# Nanobody designs against a RelE/ParE family toxin

The target is a type II toxin-antitoxin system RelE/ParE family toxin from unclassified Flavobacteriales.

Target sequence: MVEQQHYEIEITHPARKRYREEILNYLLDNFSFERALKINDNITELVATLSTIPERGTLEQQLENYHQKFRFILHKETRNLEIKIIYYVNQSIKKVYVTDFFPVLMYPEKLKRRN

Starting nanobody, numbered sequentially along the chain: QVQLVESGGGLVQAGGSLRLSCAVSGRTFDILFLGWFRQAPGKEREFVAGILWSTGRTYVADSAKGRFTISRDNAKNSVYLQMDSLKPEDTALYYCAAVGLDVRSQSEELPRSTYWGQGTQVTVSS

Structure prediction before any mutation:
């Protein structure tokens, strides 16, 4: 009878913009296309987990002065790529707003795609 | 609901040409990348060519460079694959794929960031 609460996830326009303009470009420039698609899937799957127990994310101290309680979860794909997924939860409508995909680490890979 | 519609496949003699089309329809969807993959019987699906929506930058697999050209129509959310100098080893089922960042439709199934069409057959006879 007890059901897990499910939150609707919305990725805000600024978050989509940074992902499209910085993250995806990095993936396509530094990995084979097949690997870049897999990494995109990994990031999307991690974001989707915020539909349950979204309060598990770490409170973002650099944003503590805002009305919203911003939180983050980390995605580490390689030693050169780590992304902080920043979000807040609106409990009254059961909705999670992903506000940024912030690159904590995003260095060129040493070995580029051959061919 | 996202749908991909491929067209333009068929039977062609070696050295010939075909033009494939792929349209994304059914909903608003932030397309990050749209492109083509192919799969011959008993083989793994492989990347052929694609286009990054933000910049228009194209990517073409080494096996297709110099022979295949990808282009797009932003207004129709469509891409075209012009295939010239076709070889029998190009024979495959060609799939269109759309890559996005969409988690709005949460279900018990794993979320999808890539949508695939049903494919269009290209057969190149010697």
């Amino acid at each position: 009878m007890v059901e897990q609460q499910h939150y609707e996830i919305e990725i805000t326009h600024p978050a989509r913009k940074r992902y499209r303009e910085e993250i995806l470009n990095y993936l396509l420039d530094n990995f084979s296309f097949e690997r870049a698609l897999k990494i995109n899937d990994n990031i999307t799957e991690l974001v989707a987990t915020l539909s349950t127990i979204p309060e598990r994310g770490t409170l973002e101290q650099q944003l503590e002065n805002y009305h919203q309680k911003f939180r983050f979860i980390l995605h580490k794909e390689t030693r050169n790529l780590e992304i902080k997924i920043i979000y807040y939860v609106n409990q009254s409508i059961k909705k999670v707003y992903v506000t940024d995909f912030f690159p904590v680490l995003m260095y060129p890979e040493k070995l580029k795609r051959r061919n | 609901q996202v749908q991909l519609v491929e067209s333009g496949g068929g039977l062609v003699q070696a050295g010939g040409s075909l033009r494939l089309s792929c349209a994304v329809s059914g909903r608003t969807f932030d397309i990050l990348f749209l492109g083509w993959f192919r799969q011959a019987p008993g083989k793994e699906r492989e990347f052929v060519a694609g286009i990054l929506w933000s910049t228009g930058r194209t990517y073409v697999a080494d096996s297709a460079k110099g022979r295949f050209t990808i282009s797009r129509d932003n207004a129709k959310n469509s891409v075209y694959l012009q295939m010239d100098s076709l070889k029998p080893e190009d024979t495959a089922l060609y799939y269109c794929a759309a890559v996005g960042l969409d988690v709005r439709s949460q279900s018990e199934e794993l979320p999808r960031s890539t949508y695939w069409g049903q494919g269009t057959q290209v057969t190149v006879s010697s």

All structures and binding effects described here were computed, and none was measured.

## Contacts from CDR2 and CDR3

The first design made two swaps in the starting nanobody, which served as the template: Y59->F in CDR2 and D102->T in CDR3. Y59 had rested against target L28, and D102 had grazed target T44. Predicted binding was essentially unchanged, so neither swap was kept. The pose shifted, with F59 meeting target L28 and F33 and T102 brushing target I11. Binder V103 gained a backbone hydrogen bond to I11 but left target I9 and V47, so gains and losses may have cancelled.

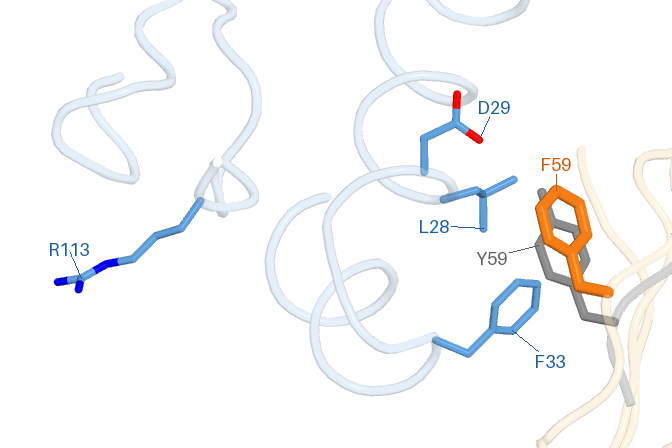
Y59->F with target L28, D29, F33 and R113; close-ups show the old side chain in gray, the new one in orange and target residues in blue. In every panel, a dashed line is a polar contact in that particular model; the text follows the consensus of the predictions, so the two can differ.

G100->T replaced a CDR3 glycine that had only skimmed target N40. The calculation favored this design, and it became the template. T100 hydrogen-bonded to N40 through the backbone, while binder L101 traded contact with target F101 for target R16. Threonine restricts the backbone more than glycine does, which may have steadied the loop.

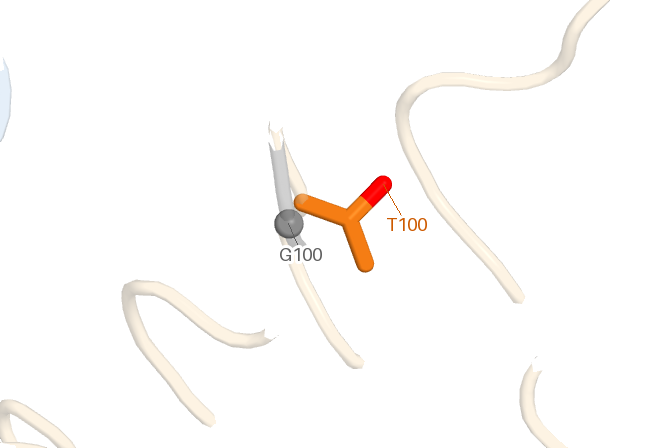
G100->T, with no target residue close enough to be drawn.

Y59->R exchanged the ring lying against target L28 for a long, charged side chain. It was predicted to be tolerated, without gain, and the template kept its tyrosine. R59 touched target L28 and F33, suggesting that arginine's aliphatic stem could stand in for the ring.

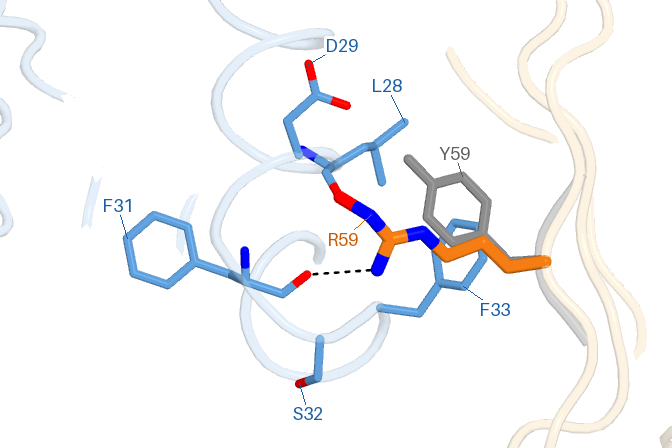
Y59->R with target L28, D29, F31, S32 and F33, the old binder laid onto the new pose.

## Around target R16 and D41

One design combined D30->V in CDR1 with L101->F in CDR3. D30 had formed a salt bridge with target R16, and L101 had nestled against target I11, R16 and Y19. The pair was predicted to be severely damaging and was dropped. No reliable binding arrangement emerged, and the lost charge could not be separated from the added bulk.

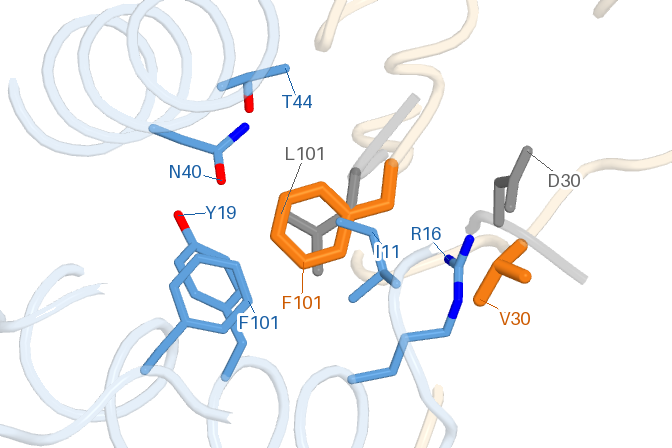
L101->F and D30->V with target I11, R16, Y19, N40, T44 and F101.

F29->N removed a CDR1 ring that had lightly touched target R16. The calculation was indifferent, and the template stayed. N29 held no lasting contact with the target, so the ring had probably contributed little.

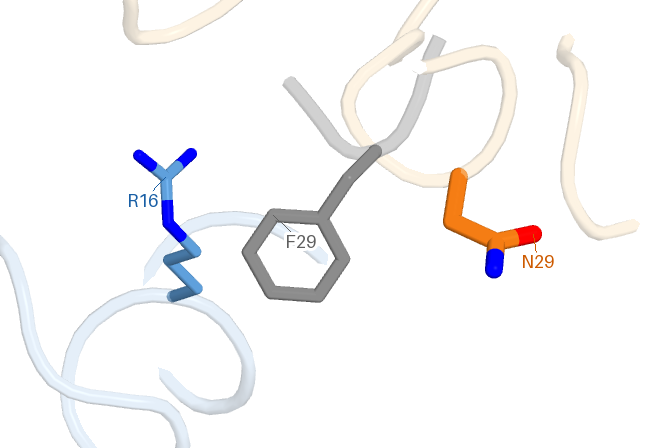
F29->N with target R16.

F33->W and L101->Y enlarged two binder residues together. The CDR1 phenylalanine had leaned on the target's own F33, and L101 on target I11, R16 and Y19. This design was strongly disfavored by the calculation and set aside. The binder could not be placed with confidence. Crowding was plausible at either site, but neither swap was isolated.

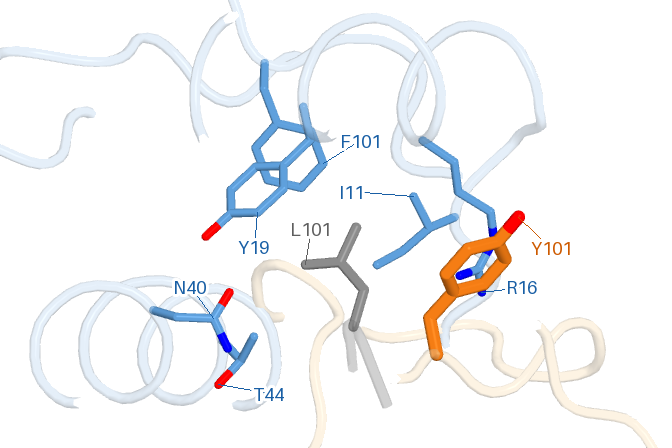
L101->Y with target I11, R16, Y19, N40, T44 and F101, the variant laid onto the earlier design's pose.

S113->T added a methyl group to a CDR3 serine that had hydrogen-bonded to target N40 and D41 and sat against D41 and T44. Predicted binding was weaker, so serine stayed. T113 kept the other contacts but lost the bond to N40, perhaps because the branch constrained its hydroxyl.

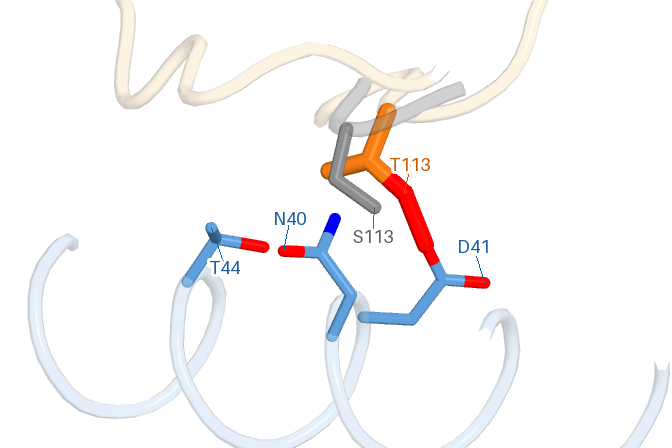
S113->T with target N40, D41 and T44.

D30->I, made alone, put a hydrocarbon in place of the acid paired with target R16. The calculation disfavored it heavily, and it was discarded. As with the design containing V30, the model found no dependable pose. Isoleucine cannot complement arginine's charge, which pointed to the salt bridge as an anchor.

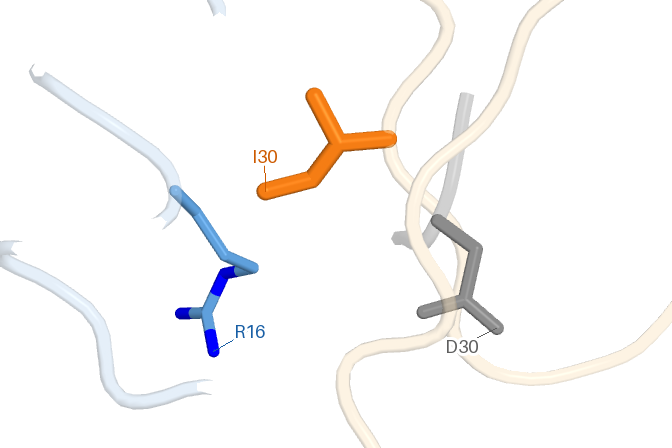
D30->I with target R16.

L101->N placed a polar amide of similar size where leucine had met target I11, R16 and Y19. Predicted binding was far weaker, and leucine was retained. The pose again became uncertain, probably because an amide is a poor partner for this largely nonpolar patch.

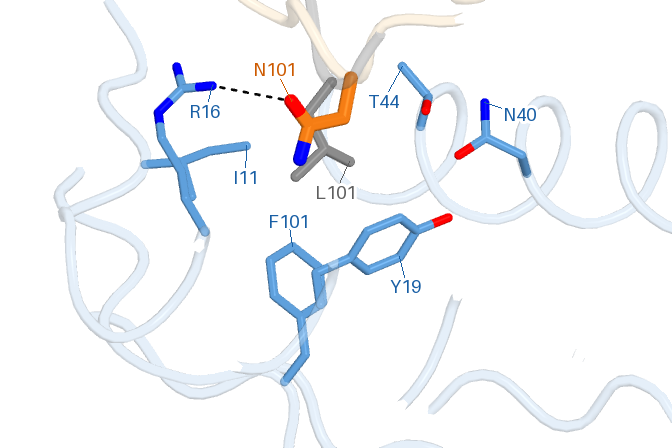
L101->N with target I11, R16, Y19, N40, T44 and F101.

L101->M offered the same patch an unbranched hydrophobic side chain. The swap was predicted to be damaging, though less so than asparagine, and was not kept. M101 held target I11 and Y19 and reached target F101, but gave up R16. Hydrophobicity seemed to preserve the pose, with leucine's compact branched shape fitting better.

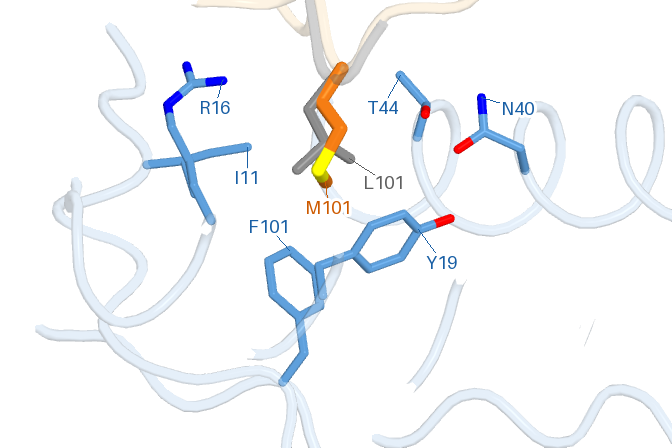
L101->M with target I11, R16, Y19, N40, T44 and F101.

## The flanking CDR2 and CDR3 contacts

Y59->F returned as a single swap, removing only the hydroxyl from the ring beside target L28. It was predicted to be neutral, leaving the template as it was. F59 contacted target L28 and F33, as R59 had, so the hydroxyl appeared dispensable in this template.

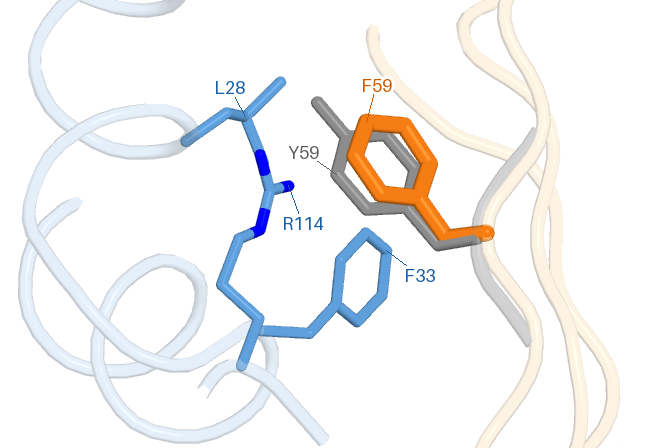
Y59->F with target L28, F33 and R114, the old binder laid onto the new pose.

S113->K brought a positive charge to the position that had hydrogen-bonded to target N40 and D41. The calculation disfavored it, and it went no further. K113 still lay along target D41 and T44 and formed a salt bridge with target E45, but serine's hydrogen bonds were gone. Taken with threonine, this suggested that a small hydroxyl suited the site better than a larger side chain.

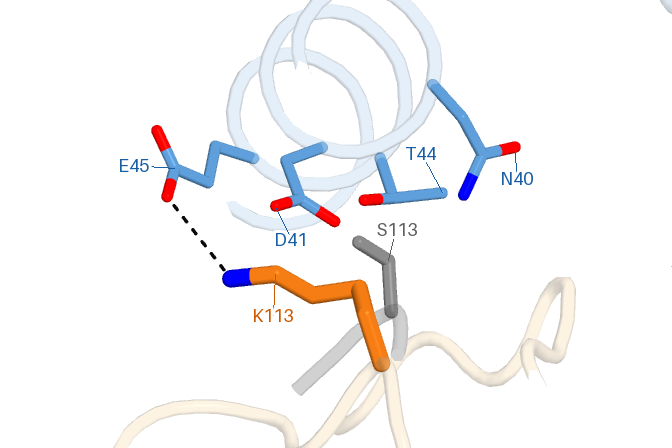
S113->K with target N40, D41, T44 and E45.

## Along target R20 to F33

S54->D introduced an acid in CDR2, where serine had rested against target R20. This was predicted to be advantageous, and the design, carrying T100 and D54, became the template. D54 preserved the contact and added a salt bridge with R20, the likely source of the gain. Binder Y59 also came against target F33.

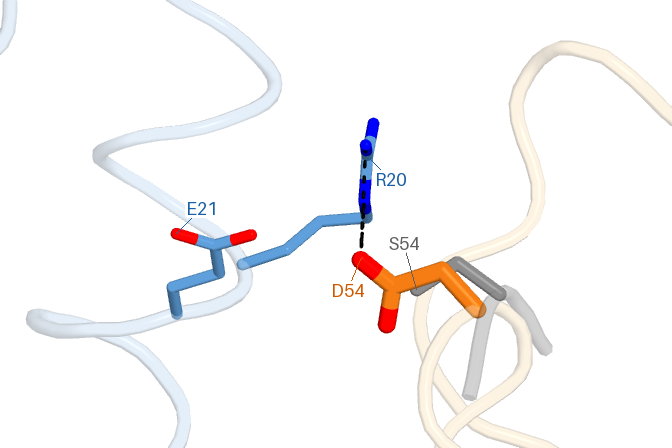
S54->D with target R20 and E21.

L34->V and L52->T trimmed two binder leucines. L34 in CDR1 had made no consistent target contact, whereas L52 in CDR2 had pressed against target L24. Predicted binding was stronger, and both swaps entered the template. V34 remained away from the target, and T52 only brushed target L24, N25 and L28. New hydrogen bonds, however, joined binder R57 to target N25 and binder Y59 to target D29. The smaller side chains may have let CDR2 settle better, though neither could be credited alone.

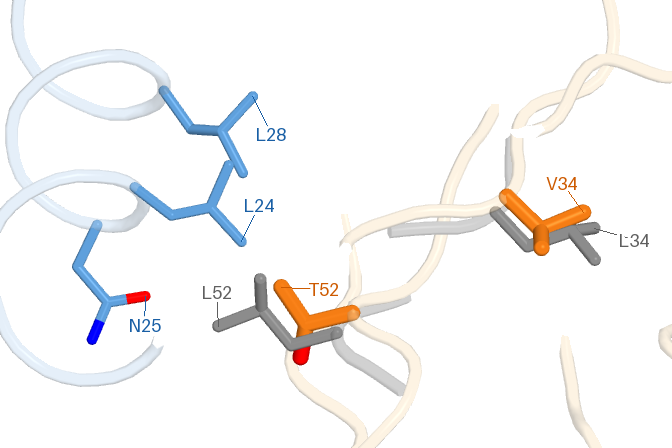
L52->T and L34->V with target L24, N25 and L28.

F33->Y added a hydroxyl to the binder ring that had lain against target L28 and F33. It was disfavored by the calculation, and phenylalanine stayed. Y33 kept those contacts and reached target L24, but the hydrogen bonds from binder R57 and Y59 disappeared. A larger, more polar ring in this hydrophobic cluster may have nudged CDR2 out of position.

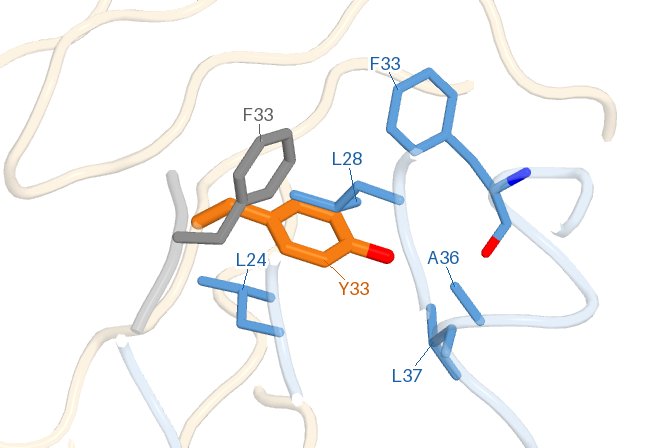
F33->Y with target L24, L28, F33, A36 and L37.

## CDR3 and CDR1 beside target R16

L101->G removed the side chain that had fitted against target I11, R16 and Y19. The swap was predicted to be highly damaging and was not adopted. G101 merely grazed target T44. The binder also lost the salt bridge from D30 to R16, along with contacts from L32 to target L24 and from V99 to target N40. Leucine therefore seemed to brace the interface well beyond its own site.

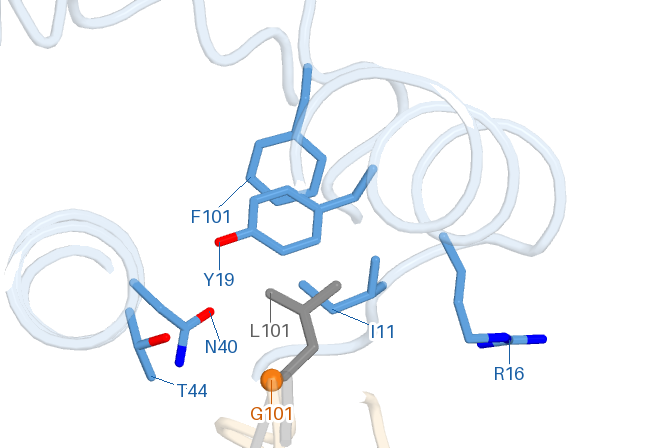
L101->G with target I11, R16, Y19, N40, T44 and F101.

D30->S replaced the partner of target R16 with a small, polar, uncharged residue. Predicted binding was much weaker, and the template kept aspartate. S30 made only slight contact with R16, and binder V103 traded target I11 for A48. Alongside isoleucine, this implied that the position needed the charge, and that polarity alone was insufficient.

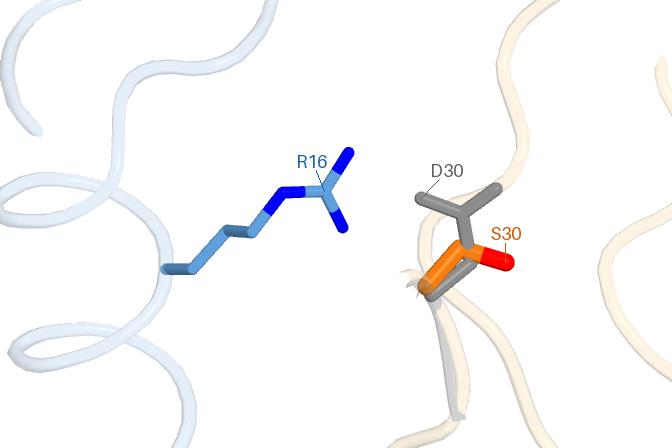
D30->S with target R16.

## What the target wants from a binder

The best design carried L34->V, L52->T, S54->D and G100->T. The calculation favored it over the starting nanobody by a wide margin and modelled its interface with confidence.

Best sequence: QVQLVESGGGLVQAGGSLRLSCAVSGRTFDILFVGWFRQAPGKEREFVAGITWDTGRTYVADSAKGRFTISRDNAKNSVYLQMDSLKPEDTALYYCAAVTLDVRSQSEELPRSTYWGQGTQVTVSS

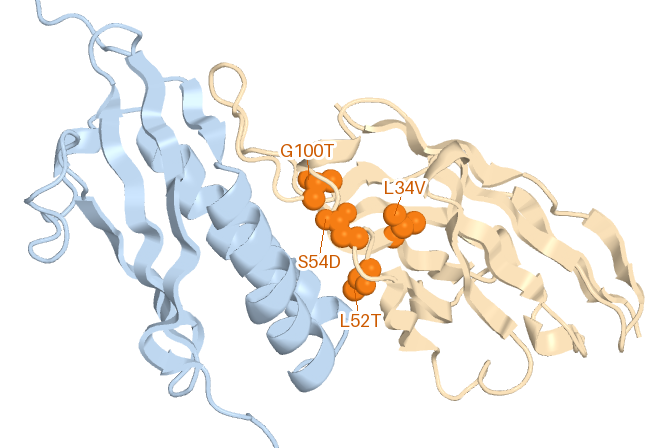
The whole final complex, with the target in pale blue, the binder in pale orange and side chains that differ from the start as orange spheres.

The predictions favor acids facing the target's helical arginines, with binder D30 at R16 and D54 at R20. They also favor leucine at binder position 101, against target I11, R16 and Y19. Positions 30 and 101 were the most sensitive of those tested.

Around these anchors, the calculation favors phenylalanine at binder position 33 against target L28 and F33, serine at 113 beside target D41 and T44, and threonine over glycine at 100 near target N40. The smaller V34 and T52 are favored as a pair. Binder L32, F37, F47, V99, V103 and P111 supplied further nonpolar contacts, and R57 paired with target D29, but none of these was varied. Positions 29 and 59 looked permissive, although 59 was varied only before its hydrogen bond to target D29 appeared.

The predictions argue against neutralizing D30, against making position 101 polar, tiny or unbranched, and against adding a hydroxyl at 33 or bulk at 113. Aromatic residues at 101 and tryptophan at 33 remain suspect, but were tried only alongside another swap.